Fitting a nanobody to a helical surface of a lipoprotein

A valine on one helix of the target, a lipoprotein, is the landmark of this site, with aromatic and aliphatic side chains of the starting nanobody gathered around it. Every structure and outcome here is a computer prediction, with nothing measured in the lab.

Target: MQRTTDMKKSLLMLILLTSCNAFADKIPNSIENLIAVFDTRTHSLESGVLSIKYSKQKLHIDAADAMFEGICTDLSMHKWKPETIKKIRLLNVSLDQGFEIDAGGAECKKTGKMTFDEARAYRQGFIKPIP

Starting nanobody: QVQLQESGGGLVQAGGSLRLSCAASERLPNIYAVGWFRQAPGREREFLAQIFRNGKLIYYAESVKDRTTISRDNAKNTVYLEMNNLNADDTGIYFCAASVFPFSFRADRYDYWGQGTQVTVSS

Co-folded model of the target and the binder:
């Protein structure tokens, strides 16, 4: 008489919620070259947020307007994926003053059917001071 | 005030090349961008190429990008435009322009202009 024993393997699935992967996204080379035109200290791209720290203590809104127009122009010329940049953050050297642009490549594409003045007004609507 | 002087224009045979110079009265690092434009008779001014003060950001008009090179020499305070495989449609007045402010391709966004140099392409 042969006895067969079934062994049931209990699988305990441990769901480990570790938040440890913060990789900087790759900035398009043409955007690296654009940033280097301005007097900046550091920059990064994380989760579609392009952050740029300027060397100057006070940023005027013209700097934000220029950077946003430059990014949109670069998209039209070099055609990186619009979703690569979703938001732009510009900060002074002390990190206590600047501008946030709640817009990126998708908004740039919408300007392609606009006149110059319409596109400028459209872009300016996304520029907000920090704080 | 920035002053710009173009040189290198003249008569060129079809299939030939041109090399234009734009000498600036101020140091190129103080000039935000230099652009080249051209104007054929009866037409609007056409953007060709633009080089920024870092020497790395360069834009070309799609219509000429395959045969055009823009470059700069900081020691001579000069920006160059080189264009190959010329044809009759390349005939016109070539202008350099400078901006001491950020960023645009549009002719009405450039603040300082040279007087222009005539390029005539014969067949």
């Amino acid at each position: 008489m042969q006895r067969t024993t079934d062994m049931k393997k209990s699988l305990l699935m441990l769901i480990l919620l570790t938040s440890c992967n913060a990789f900087a996204d790759k900035i398009p080379n043409s955007i690296e070259n654009l940033i280097a035109v301005f007097d900046t200290r550091t920059h990064s791209l994380e989760s579609g947020v392009l952050s740029i720290k300027y060397s100057k203590q006070k940023l005027h809104i013209d700097a934000a307007d220029a950077m946003f127009e430059g990014i949109c122009t670069d998209l039209s010329m070099h055609k990186w994926k619009p979703e690569t940049i979703k938001k732009i953050r510009l900060l002074n050297v002390s990190l206590d003053q600047g501008f946030e642009i709640d817009a990126g490549g998708a908004e740039c594409k919408k300007t392609g059917k606009m006149t110059f003045d319409e596109a400028r007004a459209y872009r300016q609507g996304f520029i907000k001071p920090i704080p | 005030q920035v002053q710009l002087q173009e040189s290198g224009g003249g008569l060129v045979q079809a299939g030939g090349s041109l090399r234009l110079s734009c000498a600036a009265s101020e140091r190129l690092p103080n000039i935000y961008a230099v652009g080249w434009f051209r104007q054929a008779p009866g037409r609007e001014r056409e953007f060709l190429a633009q080089i920024f003060r870092n020497g790395k950001l360069i834009y070309y008009a799609e219509s000429v990008k395959d045969r055009t090179t823009i470059s700069r020499d900081n020691a001579k305070n000069t920006v160059y435009l080189e264009m190959n495989n010329l044809n009759a449609d390349d005939t016109g007045i070539y202008f350099c322009a400078a901006s001491v402010f950020p960023f645009s391709f549009r002719a009405d966004r450039y603040d300082y202009w040279g007087q222009g140099t005539q390029v005539t392409v014969s067949s």

Numbering runs sequentially along each chain and follows no antibody scheme. The valine is target Val37, met by the binder's Tyr32 from CDR1 and Phe52 and Leu57 from CDR2. Binder Tyr59 hydrogen-bonds to target Asp74, while CDR3 reaches across to the target's Glu69 and Phe116. Each step alters the working design, meaning the best so far, and is judged against it.

There is reason to expect that P102F/R106Y makes binding weaker. In CDR3, Pro102 has no steady partner and Arg106 lies against target Phe116. The variant cannot be placed reliably, so the contacts do not explain the loss, and the starting design stays.

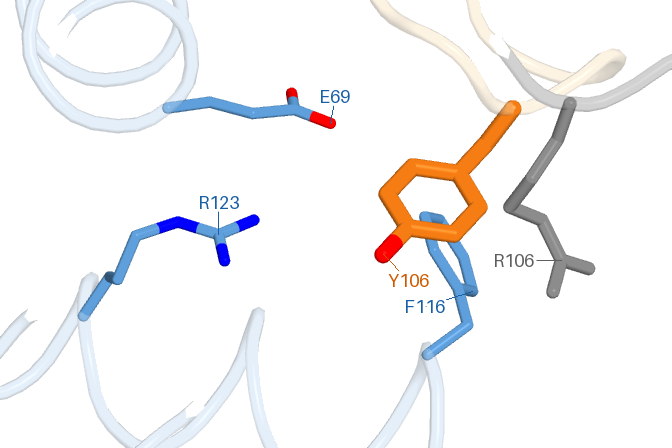
R106Y near target Glu69, Phe116 and Arg123, with the old side chain gray, the new one orange and target residues blue. Each close-up shows one of several predicted models, with close polar atoms joined by dashes; the text goes by what most predictions agree on, which may be fewer bonds.

The R53I/K56N/L57V variant is likely to bind far less avidly than the working design. Binder Arg53 hydrogen-bonds to the backbone of target Val37, Lys56 grazes target Asn33, and Leu57 rests on the target's Asn33, Leu34 and Val37. No dependable arrangement emerges for the variant. CDR2 probably loses its hold on this helix, though no single change can be blamed.

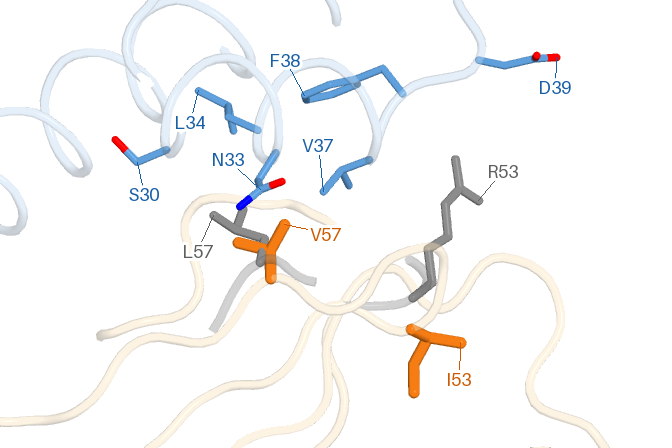
L57V and R53I near target Asn33, Leu34 and Val37, with the variant laid onto the earlier design's pose.

For Y59R/F103N, the model expects binding to fall steeply. Binder Tyr59 covers the target's Asp74, Met77 and His78, and binder Phe103 covers its Leu34, Glu69 and Gly70. Arginine might seem a natural partner for the aspartate, but the new complex is too uncertain to read. Trading both rings for polar groups plausibly costs too much packing.

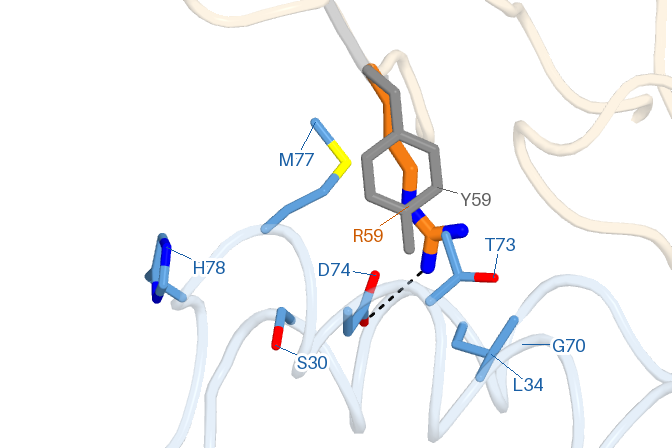
Y59R beside target Thr73, Asp74, Met77 and His78.

By the model's reckoning, the L57N variant is a much weaker binder than the working design. It has no well-defined position on the target, and this time the change stands alone. Asparagine is close to leucine in size but polar, which suggests that target Leu34 and Val37 need a nonpolar neighbor here. The starting design still stands.

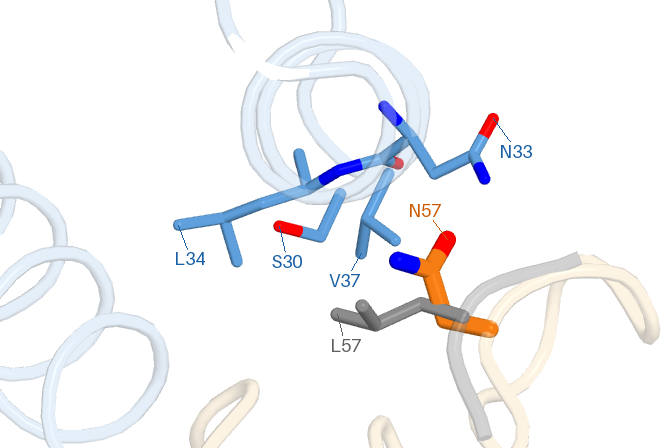
L57N beside target Ser30, Asn33, Leu34 and Val37.

When Y32F/P102F/F103P is introduced, the predicted complex is much tighter. Binder Phe32 keeps the tyrosine's contact with target Val37 but not with Phe38. Position 102 still has no steady partner, and Pro103 gives up the packing that Phe103 made. The gains lie elsewhere: binder Arg53 now also leans on Val37, and binder Ser104 hydrogen-bonds to target Glu69. Proline restricts the backbone and may reshape CDR3, but the credit cannot be divided. All three changes enter the working design.

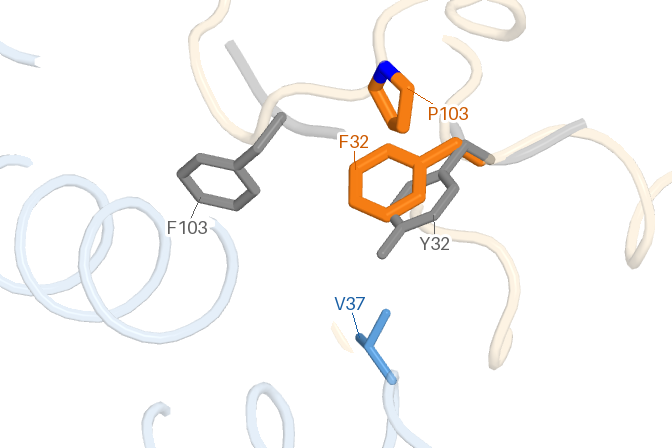
F103P and Y32F with target Val37, the old binder laid onto the new pose.

We can expect L57R/I58S to weaken binding greatly. Binder Leu57 sits on the helix carrying Val37, whereas Ile58 only brushes target His78, and the variant finds no convincing fit. As with asparagine, a polar group at 57 is the likely trouble, although the serine may contribute.

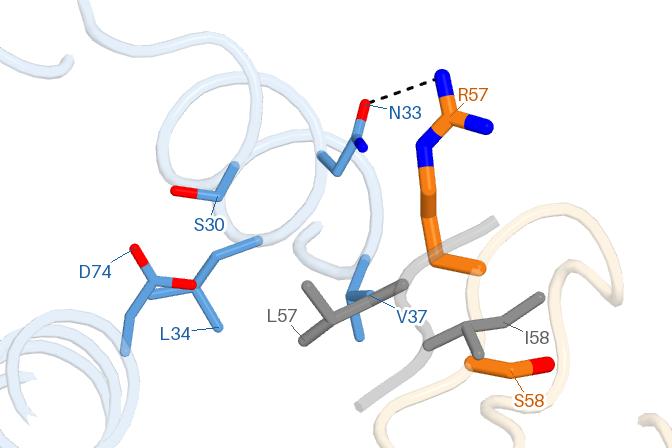
L57R and I58S near target Asn33, Leu34, Val37 and Asp74.

The S104A/F105Y/R109L variant is likely to hold the target far less avidly than the working design does. By now binder Phe105 spreads over the target's Leu34, Val37, Phe38, Glu69, Gly70 and Thr73, with a backbone hydrogen bond to Glu69. Tyrosine there keeps only Thr73, perhaps because its hydroxyl is awkward to bury. Binder Ala104 cannot make serine's hydrogen bond to Glu69, and Leu109 loses arginine's contact with target Phe116. Any of these losses could matter, and the changes are dropped.

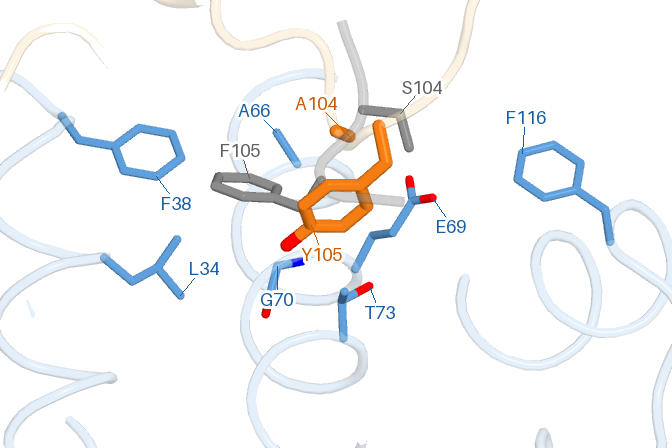
F105Y and S104A among target Leu34, Phe38, Glu69, Gly70 and Thr73.

With F32E, the model expects a large drop in binding. The binder's ring lies on target Val37, and with glutamate in its place the docking becomes uncertain. Tyrosine and phenylalanine both fit here, so the inference is that the valine suits an aromatic face and offers a carboxylate nothing in return for shedding water.

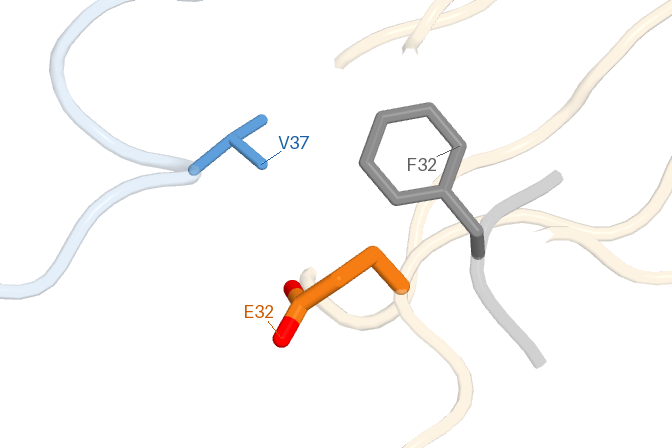
F32E next to target Val37.

The model reckons the Y59G variant a far weaker binder than the working design. Binder Tyr59 spans the target's Thr73, Asp74, Met77 and His78 and hydrogen-bonds to the aspartate. Glycine has no side chain for either job and loosens the backbone, which probably explains why no trustworthy complex appears.

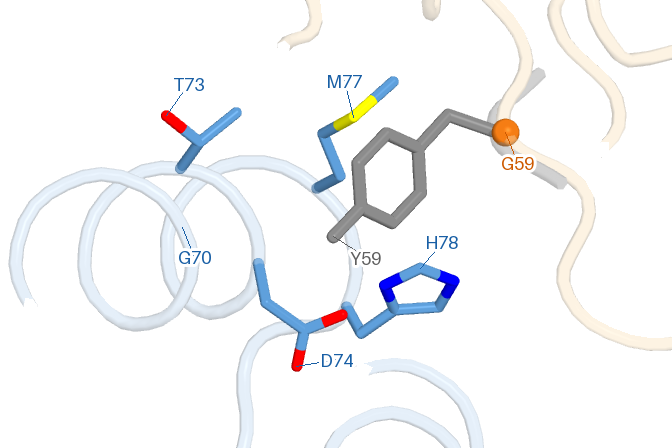
Y59G opposite target Thr73, Asp74, Met77 and His78.

When N54L/R109M is introduced, the computed complex is much weaker. Binder Asn54 hydrogen-bonds to the backbone of target Asn33 and touches the target's Ala36 and Val37, while binder Arg109 lies along target Phe116. The variant's placement is unresolved. Leucine cannot replace an amide's hydrogen bond and methionine lacks arginine's charge, but their effects cannot be separated.

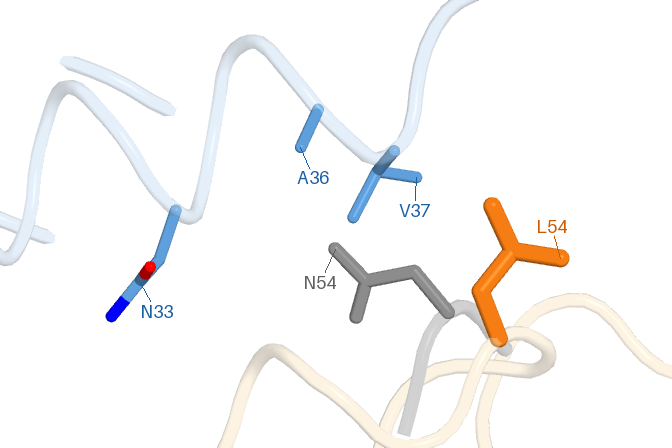
N54L beside target Asn33, Ala36 and Val37.

There is reason to expect that R53D/L57W makes binding far weaker. Again there is no reliable structure to inspect. Aspartate lacks the reach and hydrogen-bond donors that binder Arg53 brings to target Val37. Tryptophan is hydrophobic but may be too bulky for leucine's place against target Asn33 and Leu34.

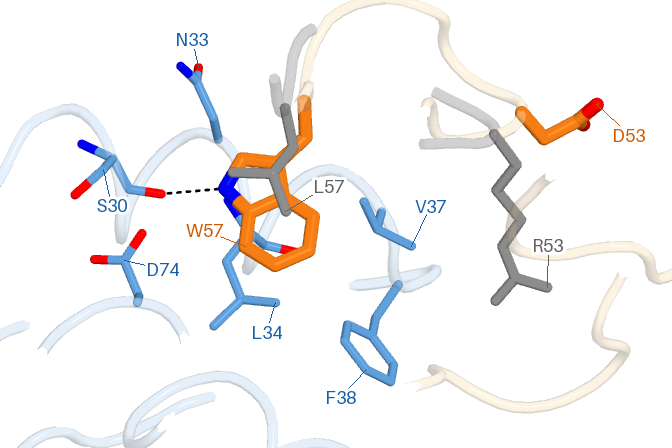
L57W and R53D near target Asn33, Leu34, Val37 and Phe38.

The N54E variant is likely to bind much less avidly than the working design. Binder Glu54 still touches the target's Asn33, Ala36 and Val37, but the hydrogen bond to the Asn33 backbone is gone. Binder Arg53 also loses its packing on Val37, and a new contact between binder Phe102 and target Leu34 does not compensate. Neither glutamate nor leucine offers a side-chain donor to a backbone carbonyl, which may be what this position requires. The working design is still the Y32F/P102F/F103P variant.

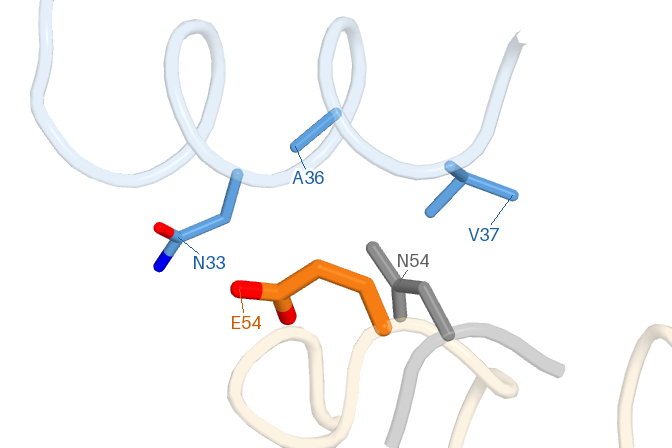
N54E against target Asn33, Ala36 and Val37.

For R106Y/D108E, the model expects binding to rise sharply. Where binder Arg106 meets only target Phe116, tyrosine lies across the target's Thr115, Phe116 and Ala119 and hydrogen-bonds to the backbone of its Met114. Binder Glu108 reaches Phe116, whereas the shorter aspartate has no steady contact. Elsewhere, framework Phe47 picks up target Met77 and binder Phe101 picks up target Phe38 and Ala63, while binder Asn54 and Leu57 slip off Val37. Both changes are carried forward. P102F and R106Y, unfavorable as a pair in the starting design, now coexist, so their effect seems to depend on the surrounding residues.

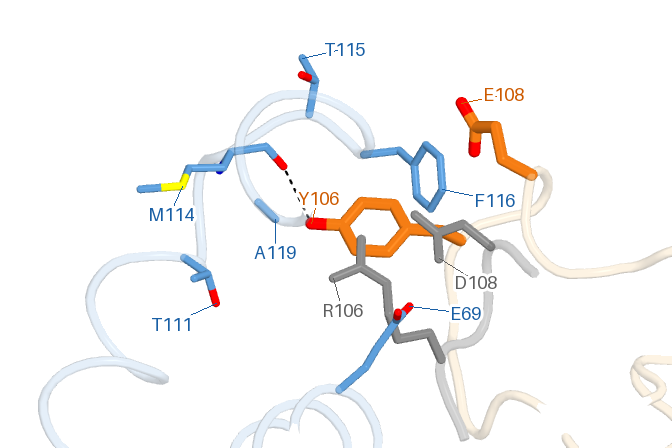
R106Y and D108E near target Met114, Thr115, Phe116 and Ala119, with the old binder laid onto the new pose.

By the model's reckoning, the I58T variant is about as good a binder as the working design. Either side chain merely skims target His78, so its polarity probably matters little. Binder Leu57 gains a contact with target Ser30 without evident benefit, and Ile58 is retained.

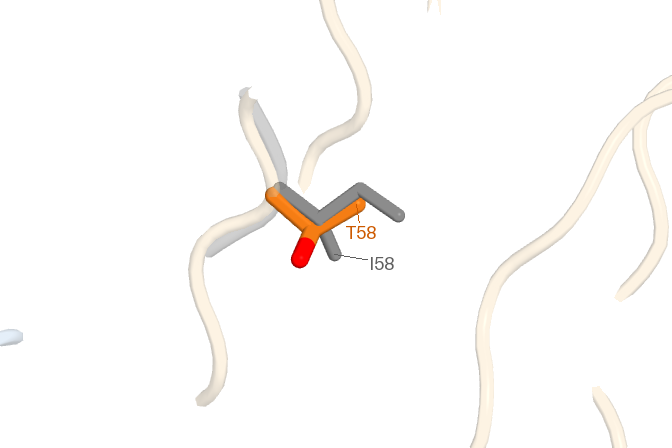
I58T, with no target residue close enough to be drawn.

When Y59H is introduced, the modelled complex is tighter. Histidine keeps the hydrogen bond to target Asp74 and the packing on the target's Thr73, Asp74 and Met77, but no longer lies on its His78. That residue instead hydrogen-bonds to the backbone of binder Ile58, and binder Leu57 reaches target Ser30. The smaller polar ring may let CDR2 settle closer while still doing the work that glycine cannot. The change joins the working design.

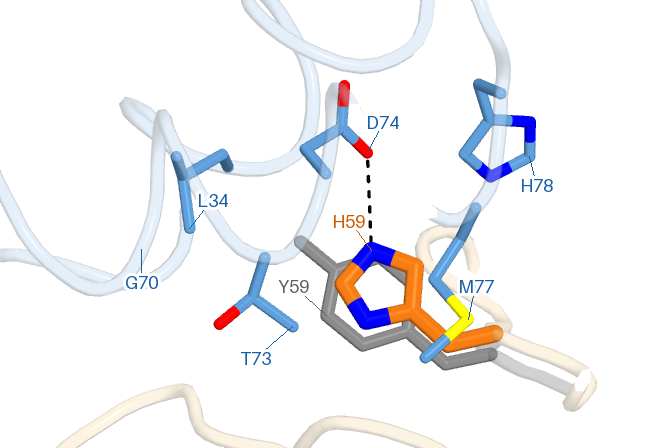
Y59H beside target Thr73, Asp74, Met77 and His78.

Y106D can be expected to make binding much weaker. Aspartate only grazes target Phe116, giving up tyrosine's broad packing and its hydrogen bond to target Met114. CDR2 shifts too: Leu57 trades target Ser30 for Val37, Ile58 loses its bond to target His78, and His59 loses its packing on target Asp74. A large side chain at 106 apparently helps seat the whole nanobody, and the tyrosine stays.

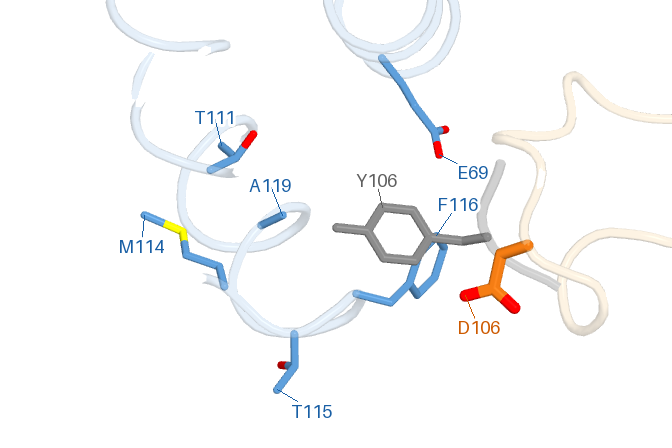
Y106D near target Met114, Thr115, Phe116 and Ala119.

The best design overall carries Y32F/Y59H/P102F/F103P/R106Y/D108E. It is predicted to bind far better than the starting nanobody, and its interface is modelled with confidence.

Final nanobody: QVQLQESGGGLVQAGGSLRLSCAASERLPNIFAVGWFRQAPGREREFLAQIFRNGKLIHYAESVKDRTTISRDNAKNTVYLEMNNLNADDTGIYFCAASVFFPSFYAERYDYWGQGTQVTVSS

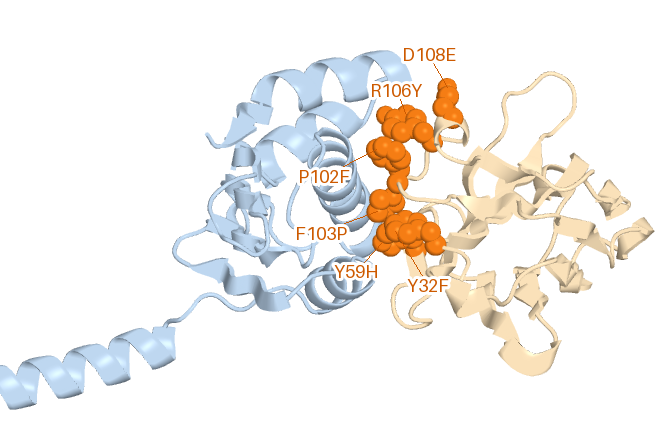
The whole final complex, with the target pale blue, the binder pale orange and side chains that differ from the start as orange spheres.

CDR3 makes different contacts here than it does midway through the run. Phe102 now lies on the target's Asp62, Asp65 and Ala66, and Pro103 on its Leu34, Phe38, Ala66 and Gly70, with a backbone hydrogen bond to its Thr73. Binder Phe105 is back on target Thr73 and Met77. A residue that touches nothing when introduced can therefore join the interface later.

Along the target's Val37 helix, the predictions favor aromatic rings at binder positions 32 and 52, leucine at 57, and backbone hydrogen bonds made by the binder's Arg53 and Asn54. Opposite target Asp74 they favor a hydrogen-bonding ring at 59, histidine over tyrosine, while 58 accepts isoleucine or threonine. In CDR3 they favor phenylalanines around Pro103, Ser104 and Arg109 facing target Glu69, and Tyr106 with Glu108 at target Phe116, though most of these are tested only in combination and some never varied. They argue against acidic side chains at 32, 54 and 106, a polar residue at 57, and glycine at 59.